Minibinder variants against a Siphonobacter primase C-terminal 2 domain-containing protein

The target is the primase C-terminal 2 domain-containing protein from Siphonobacter.

Target sequence: MKKLLDYAEDIRQNHPQIWKKGGNTQGNDSYDTLKEIVNRGHFEEKDRAFVQTWNAWKARHQNHTNIAGMVASLKWLAVPEVGLRKMKKVITEEVKKEK

Starting binder: MTLEELEEEVLKRSLADSSESFDELSQVSDFVIKLFKRKDEGASIEELRRLYRRYIKRYPNSELFKYVWEQFLKLL

The two are predicted to dock like this:
């Protein structure tokens, strides 16, 4: 999970226009919450409502193949069914387009 | 029992125990999702058991993976 967070934070900091493609307010808020939980190393009772939302999101969003879906999955620290390698490949191609 | 109901039971157990890492809970959630998806796609019990073995290999002492598998078997 921490390696995925490091990658996500690199995209957020260094490629904000790409980061924007996969998101709305909920995705951005979830990312901030997930960062806190990952850095803490465990979840607590106060996180219950968020974890319910996070699990529901993962169940609904298993098959992403475009940049918007891949970045959204990254914000939720969720690996789509196609896998981490494919997610990174799609995002890397978009990074190359930015010049 | 539905996917959502099993996810809720997993969460309740994880909070009661408080000893499980976030990484483990994440993998248990992925396991639940994949189990129901594969079952809906017509996977055999042997295929589903192989999926269980892959997850439990990383967490061989996990009560959550074991609980999920036991509850899921009741649906077959």
């Amino acid at each position: 999970m921490k390696k995925l967070l490091d990658y996500a934070e690199d995209i957020r900091q260094n490629h904000p226009q790409i980061w924007k493609k996969g998101g709305n307010t909920q995705g951005n808020d979830s990312y901030d919450t997930l960062k806190e939980i990952v850095n803490r190393g465990h979840f607590e009772e106060k996180d219950r409502a968020f974890v319910q939302t996070w699990n529901a999101w993962k169940a609904r969003h298993q098959n992403h193949t475009n940049i918007a879906g891949m970045v959204a999955s990254l914000k939720w620290l969720a690996v789509p069914e196609v896998g981490l390698r494919k997610m990174k490949k799609v995002i890397t191609e978009e990074v190359k387009k930015e010049k | 029992m539905t996917l959502e109901e099993l996810e809720e039971e997993v969460l309740k157990r994880s909070l009661a125990d408080s000893s499980e890492s976030f990484d483990e809970l994440s993998q248990v959630s992925d396991f639940v999702i994949k189990l129901f998806k594969r079952k809906d796609e017509g996977a055999s019990i042997e295929e589903l058991r192989r999926l269980y073995r892959r997850y439990i290999k990383r967490y061989p002492n996990s009560e959550l993976f074991k609980y999920v598998w036991e509850q899921f078997l009741k649906l077959l």

Every structure and every statement about binding here comes from prediction, and none from measurement.

With arginine in place of the binder's loop residue Ser21, predicted affinity falls. Serine only grazes the target's Gly41, and the arginine variant cannot be placed reliably, so contacts offer no explanation. The starting design remains the baseline.

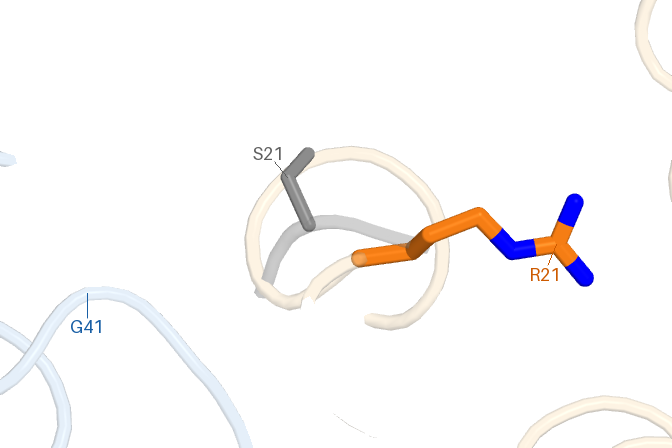
Arginine in place of Ser21 near target Gly41, with the old side chain gray, the new one orange and target residues blue. Each close-up shows one of several predicted models, with close polar atoms joined by dashes; the text counts only contacts that most of the models share.

Arginine in place of Leu25, on the binder's second helix, is expected to reduce affinity. Leucine rests against the target's Phe43, while the variant has no dependable pose. A charged group probably suits this aromatic surface poorly.

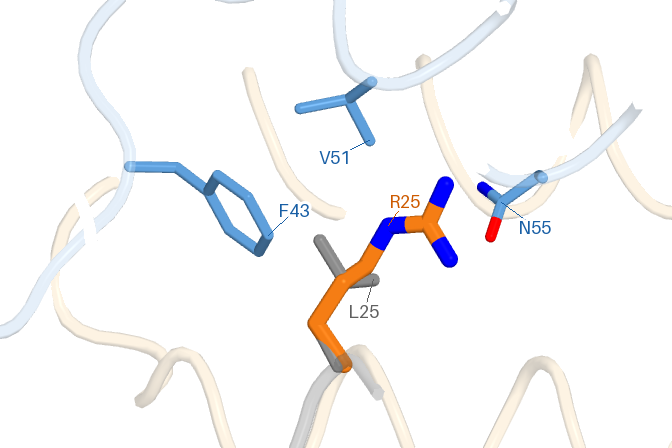
Arginine in place of Leu25, with target Phe43, Val51 and Asn55.

Phenylalanine in place of Glu7 and aspartate in place of Glu8, both on the first helix, are together expected to enhance affinity greatly. Position 7 still lies against the target's Asn55, while the shorter Asp8 gives up a hydrogen bond to target Gln52. Binder Ser26 gains contact with target Met1, and binder Ser29 loses its hydrogen bond to target Lys58. These shifts do not readily explain the gain, and neither substitution can be credited alone. Both enter the baseline.

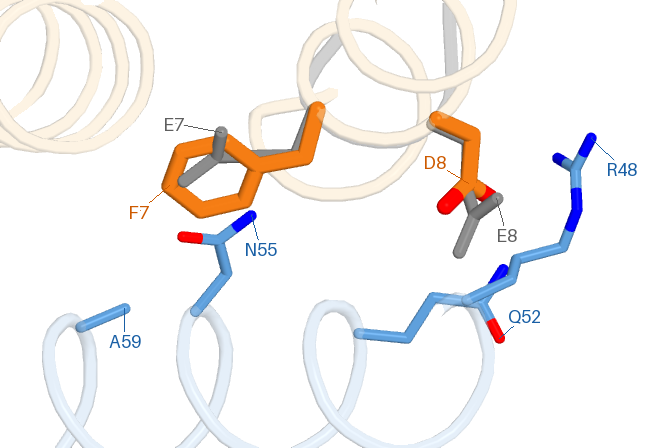
Phenylalanine in place of Glu7 and aspartate in place of Glu8, with target Arg48, Gln52, Asn55 and Ala59.

Aspartate in place of Leu11, on the first helix, is predicted to destabilize the complex severely. Leucine fits against the target's Phe43, Val51 and Gln52, whereas aspartate leaves Phe43 and only brushes the others. The likely cost is a short, charged side chain on a largely nonpolar patch.

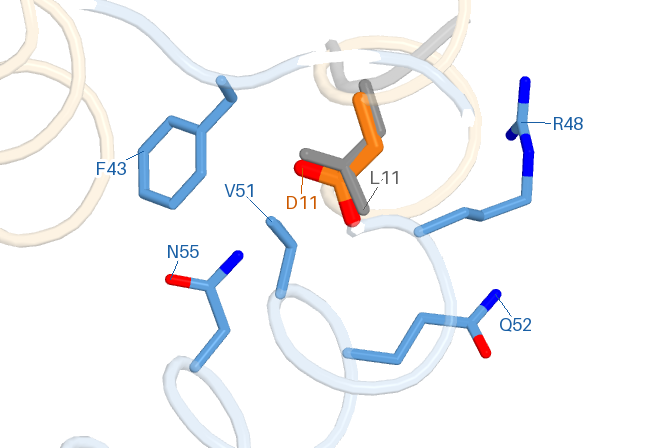
Aspartate in place of Leu11, with target Phe43, Arg48, Val51 and Gln52.

With isoleucine in place of the loop residue Glu20, the design is expected to be a stronger binder and becomes the baseline. Glutamate scarcely reaches the target's His42 and isoleucine makes no lasting contact, so the gain is unexplained.

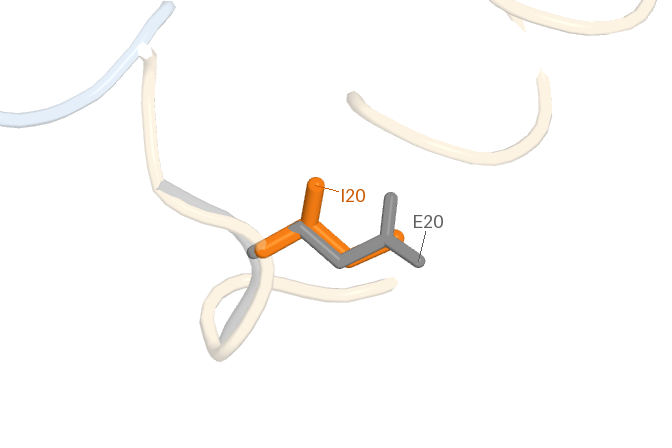
Isoleucine in place of Glu20, with no target residue close enough to draw.

The next step puts tyrosine in place of Leu11 and methionine in place of Phe22, and predicted affinity rises. Tyr11 keeps the target's Phe43 and Val51, trades Gln52 for Arg48, and hydrogen-bonds to the backbone of target Glu44. On the second helix, Met22 lies along the target's Ile37, Val38, Gly41, His42 and Phe43, giving up Met1, Leu34, Trp54 and a backbone hydrogen bond to Gly41. Binder Lys37 also gains a hydrogen bond to target Asn63. This step does not separate the two substitutions, and both are carried forward.

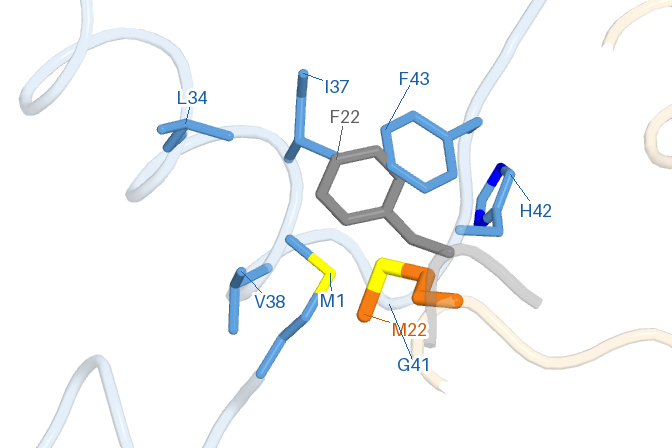
Methionine in place of Phe22, with target residues including Ile37, Val38, Gly41 and Phe43.

Valine in place of the binder's Arg38, on the second helix, leaves predicted affinity about level. A salt bridge to the target's Glu81 disappears and valine finds no steady partner, suggesting that this bridge is dispensable. The baseline keeps arginine.

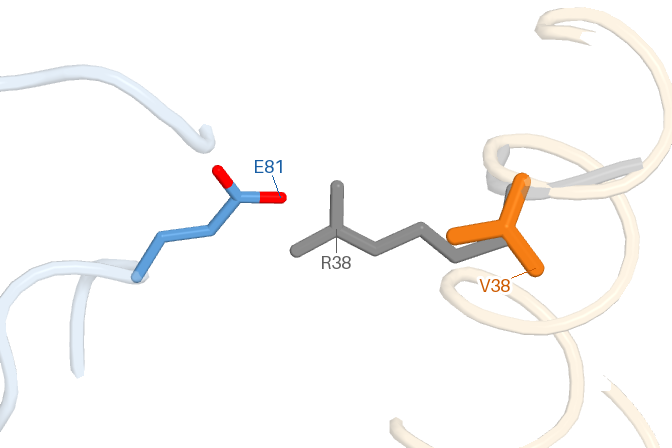
Valine in place of Arg38, with target Glu81.

With phenylalanine back in place of Met22, the design is expected to be a much weaker binder. The ring regains the target's Met1, Leu34 and Trp54 but lacks methionine's contacts with Gly41 and His42. Methionine therefore matters in its own right when the binder carries Tyr11, perhaps because a flexible chain follows this target loop better.

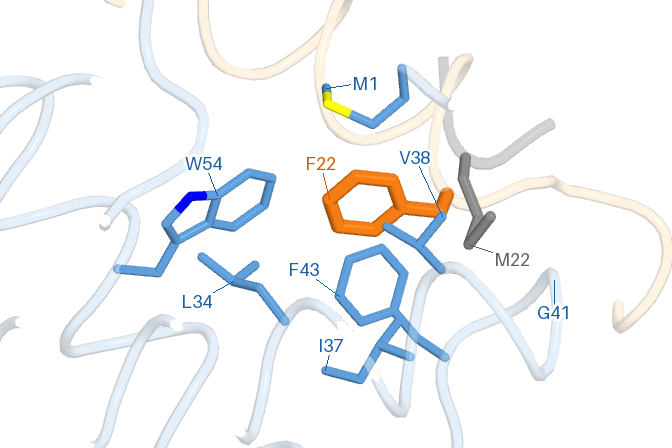
Phenylalanine in place of Met22, with target residues including Leu34, Ile37, Phe43 and Trp54.

Isoleucine in place of Tyr11 is expected to reduce affinity sharply. It touches the target's Val51 and Gln52 but loses Phe43, Arg48 and the hydrogen bond to the Glu44 backbone. Hydrophobicity alone seems insufficient without tyrosine's reach and hydroxyl.

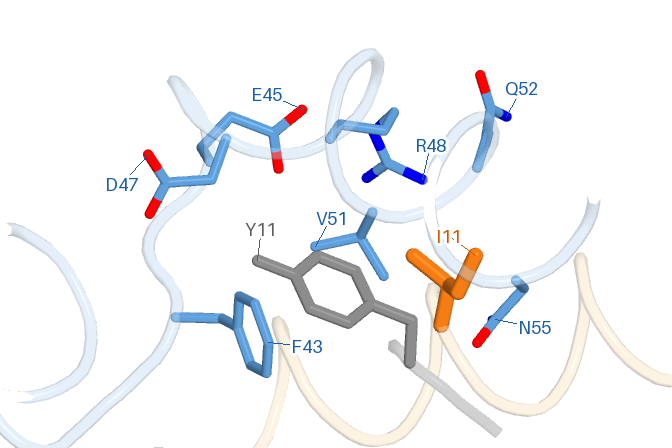
Isoleucine in place of Tyr11, with target residues including Phe43, Arg48, Val51 and Gln52.

With lysine in place of Tyr11, predicted affinity falls steeply. No reliable pose emerges to compare with tyrosine's. Lysine is long, but its charged tip is plausibly a poor substitute for a ring against the target's Phe43 and Val51, especially beside Arg48.

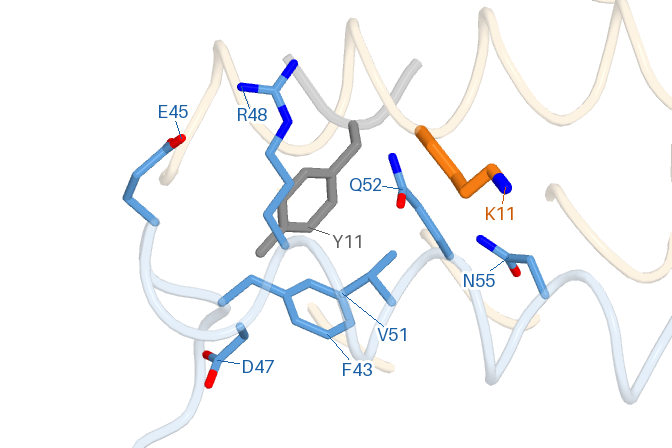
Lysine in place of Tyr11, with target residues including Phe43, Arg48 and Val51.

Glutamine in place of Arg38 is predicted to leave the complex about as stable, and the baseline stands. Binder positions 38 and 34 both lose their salt bridges to the target's Glu81, again suggesting that these pairings add little.

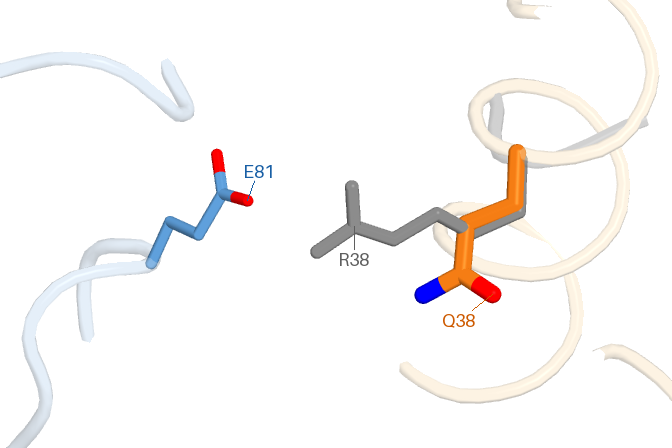
Glutamine in place of Arg38, with target Glu81.

Leucine in place of Phe7 is predicted to stabilize the complex and joins the baseline. Both side chains sit against the target's Asn55. Binder Ile33 shifts from target Gln62 to Asn55, and binder Lys12 comes near the like-charged target Arg48. The smaller residue may let the helices settle better around Asn55, though the contacts leave this uncertain.

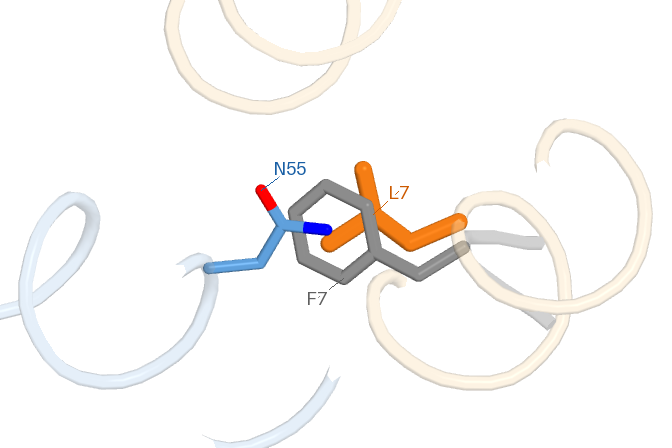
Leucine in place of Phe7, with target Asn55.

Arginine in place of Met22 is expected to give a far weaker binder. Its placement is uncertain, but a charge would probably be unwelcome where methionine covers the target's nonpolar Ile37, Val38 and Phe43.

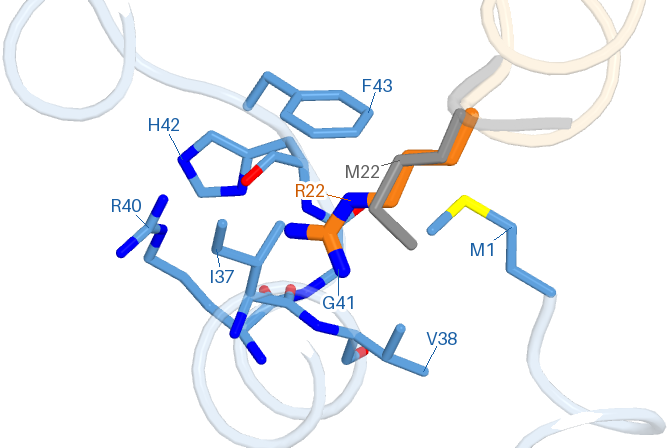
Arginine in place of Met22, laid onto the baseline's pose, with target residues including Ile37, Val38 and Phe43.

With valine in place of Leu25, predicted affinity falls. Both contact the target's Phe43, so no partner is lost. The shorter, beta-branched valine may cover the ring less fully or favor the helix less.

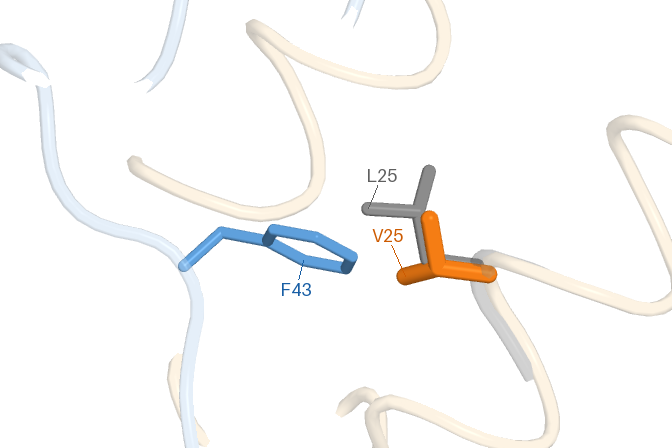
Valine in place of Leu25, with target Phe43.

Arginine in place of the binder's Lys34, on the second helix, leaves predicted affinity essentially unchanged. A salt bridge to the target's Glu81 gives way to a hydrogen bond with the backbone of target Val79, apparently an even trade. Lysine stays in the baseline.

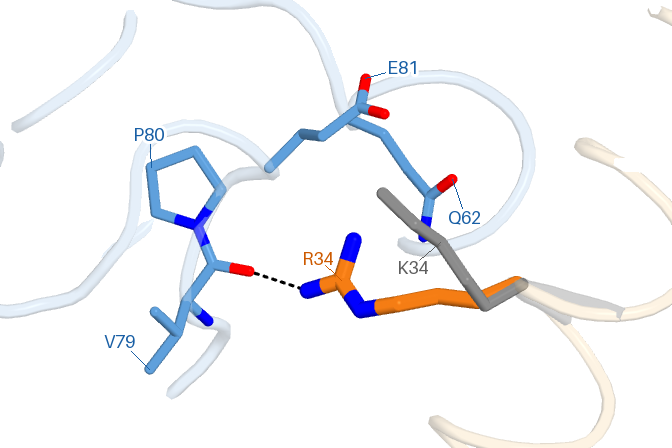
Arginine in place of Lys34, with target Gln62, Val79, Pro80 and Glu81.

Tyrosine in place of Met22 is expected to reduce affinity. Like phenylalanine, it reaches the target's Met1, Leu34 and Trp54 and loses the packing against Gly41 and His42, although a backbone hydrogen bond to Gly41 forms. A rigid ring again seems to fit less well than methionine.

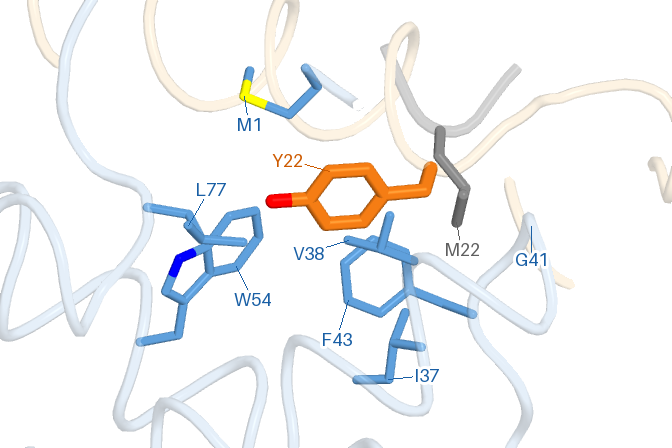
Tyrosine in place of Met22, with target residues including Met1, Gly41, Phe43 and Trp54.

Glutamate in place of Asp8, together with phenylalanine in place of Ser26 on the second helix, is predicted to destabilize the complex. Glu8 keeps aspartate's salt bridge to the target's Arg48 and adds a hydrogen bond to Gln52. Phe26 retains serine's contact with target Met1 and adds Trp54. However, binder Asp30 loses its salt bridge to target Lys58. The added bulk may disturb the fit, but neither substitution can be blamed alone.

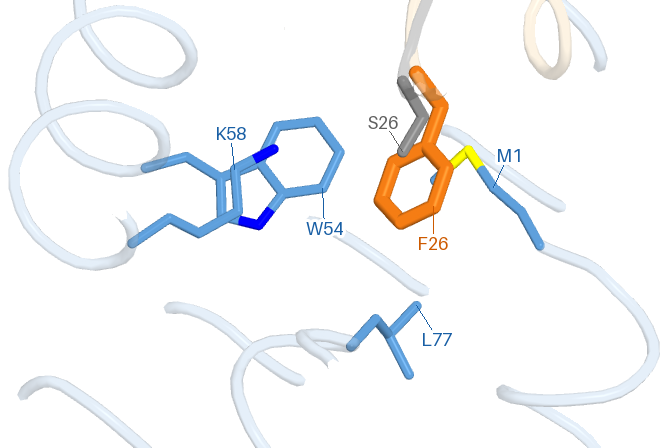
Phenylalanine in place of Ser26, with target Met1, Trp54, Lys58 and Leu77.

With isoleucine in place of Met22 and leucine in place of Lys34, the design is expected to be a weaker binder. Ile22 picks up the target's Met1 but loses Ile37 and Gly41. The new leucine only skims target Gln62, and binder positions 34 and 37 both lose salt bridges to target Glu81. Either substitution could be responsible.

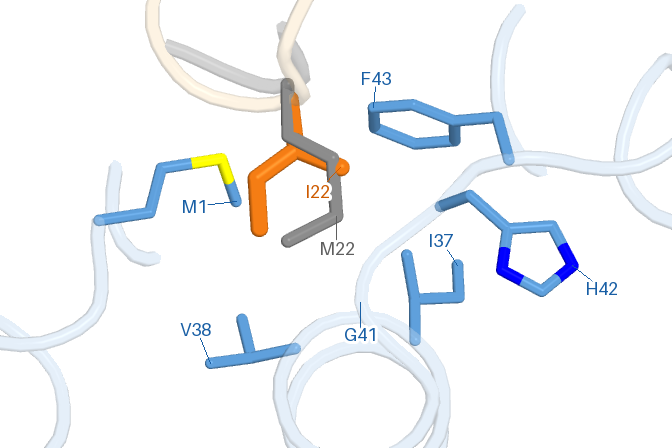
Isoleucine in place of Met22, with target residues including Ile37, Val38, Gly41 and Phe43.

The best design of the series carries Leu7, Asp8, Tyr11, Ile20 and Met22, and is expected to be a much stronger binder than the start.

Final binder: MTLEELLDEVYKRSLADSSISMDELSQVSDFVIKLFKRKDEGASIEELRRLYRRYIKRYPNSELFKYVWEQFLKLL

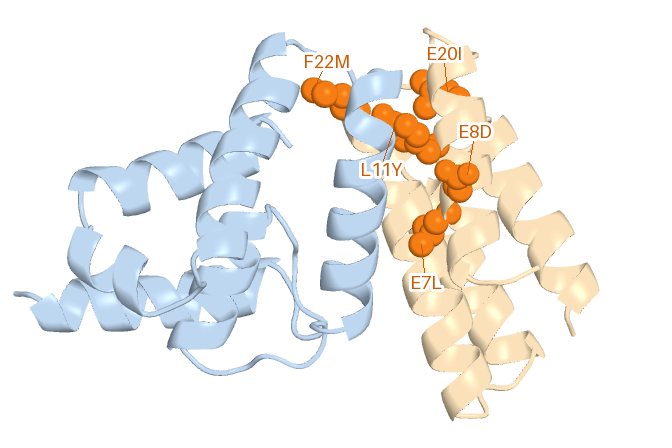
The final complex, with the target pale blue, the binder pale orange and side chains that differ from the start as orange spheres.

The predictions favor a binder built around the target's Phe43, which binder positions 11, 15, 22 and 25 all contact. At position 11 they favor tyrosine, which spans target Phe43, Arg48 and Val51 and hydrogen-bonds to the Glu44 backbone. Position 22 does best with flexible, nonpolar methionine, and positions 25 and 7 with leucine. Isoleucine is preferred to glutamate at position 20, for no reason the contacts show.

Around this core, binder Asp8 and Asp30 pair with target Arg48 and Lys58, and binder Lys34 and Lys37 with target Glu81, although single substitutions at binder positions 34 and 38 make little predicted difference. The predictions disfavor charge at positions 11, 22 and 25, arginine at 21, aromatic rings at 22, and shorter beta-branched residues at 11 and 25. Touching more target residues does not by itself raise predicted affinity.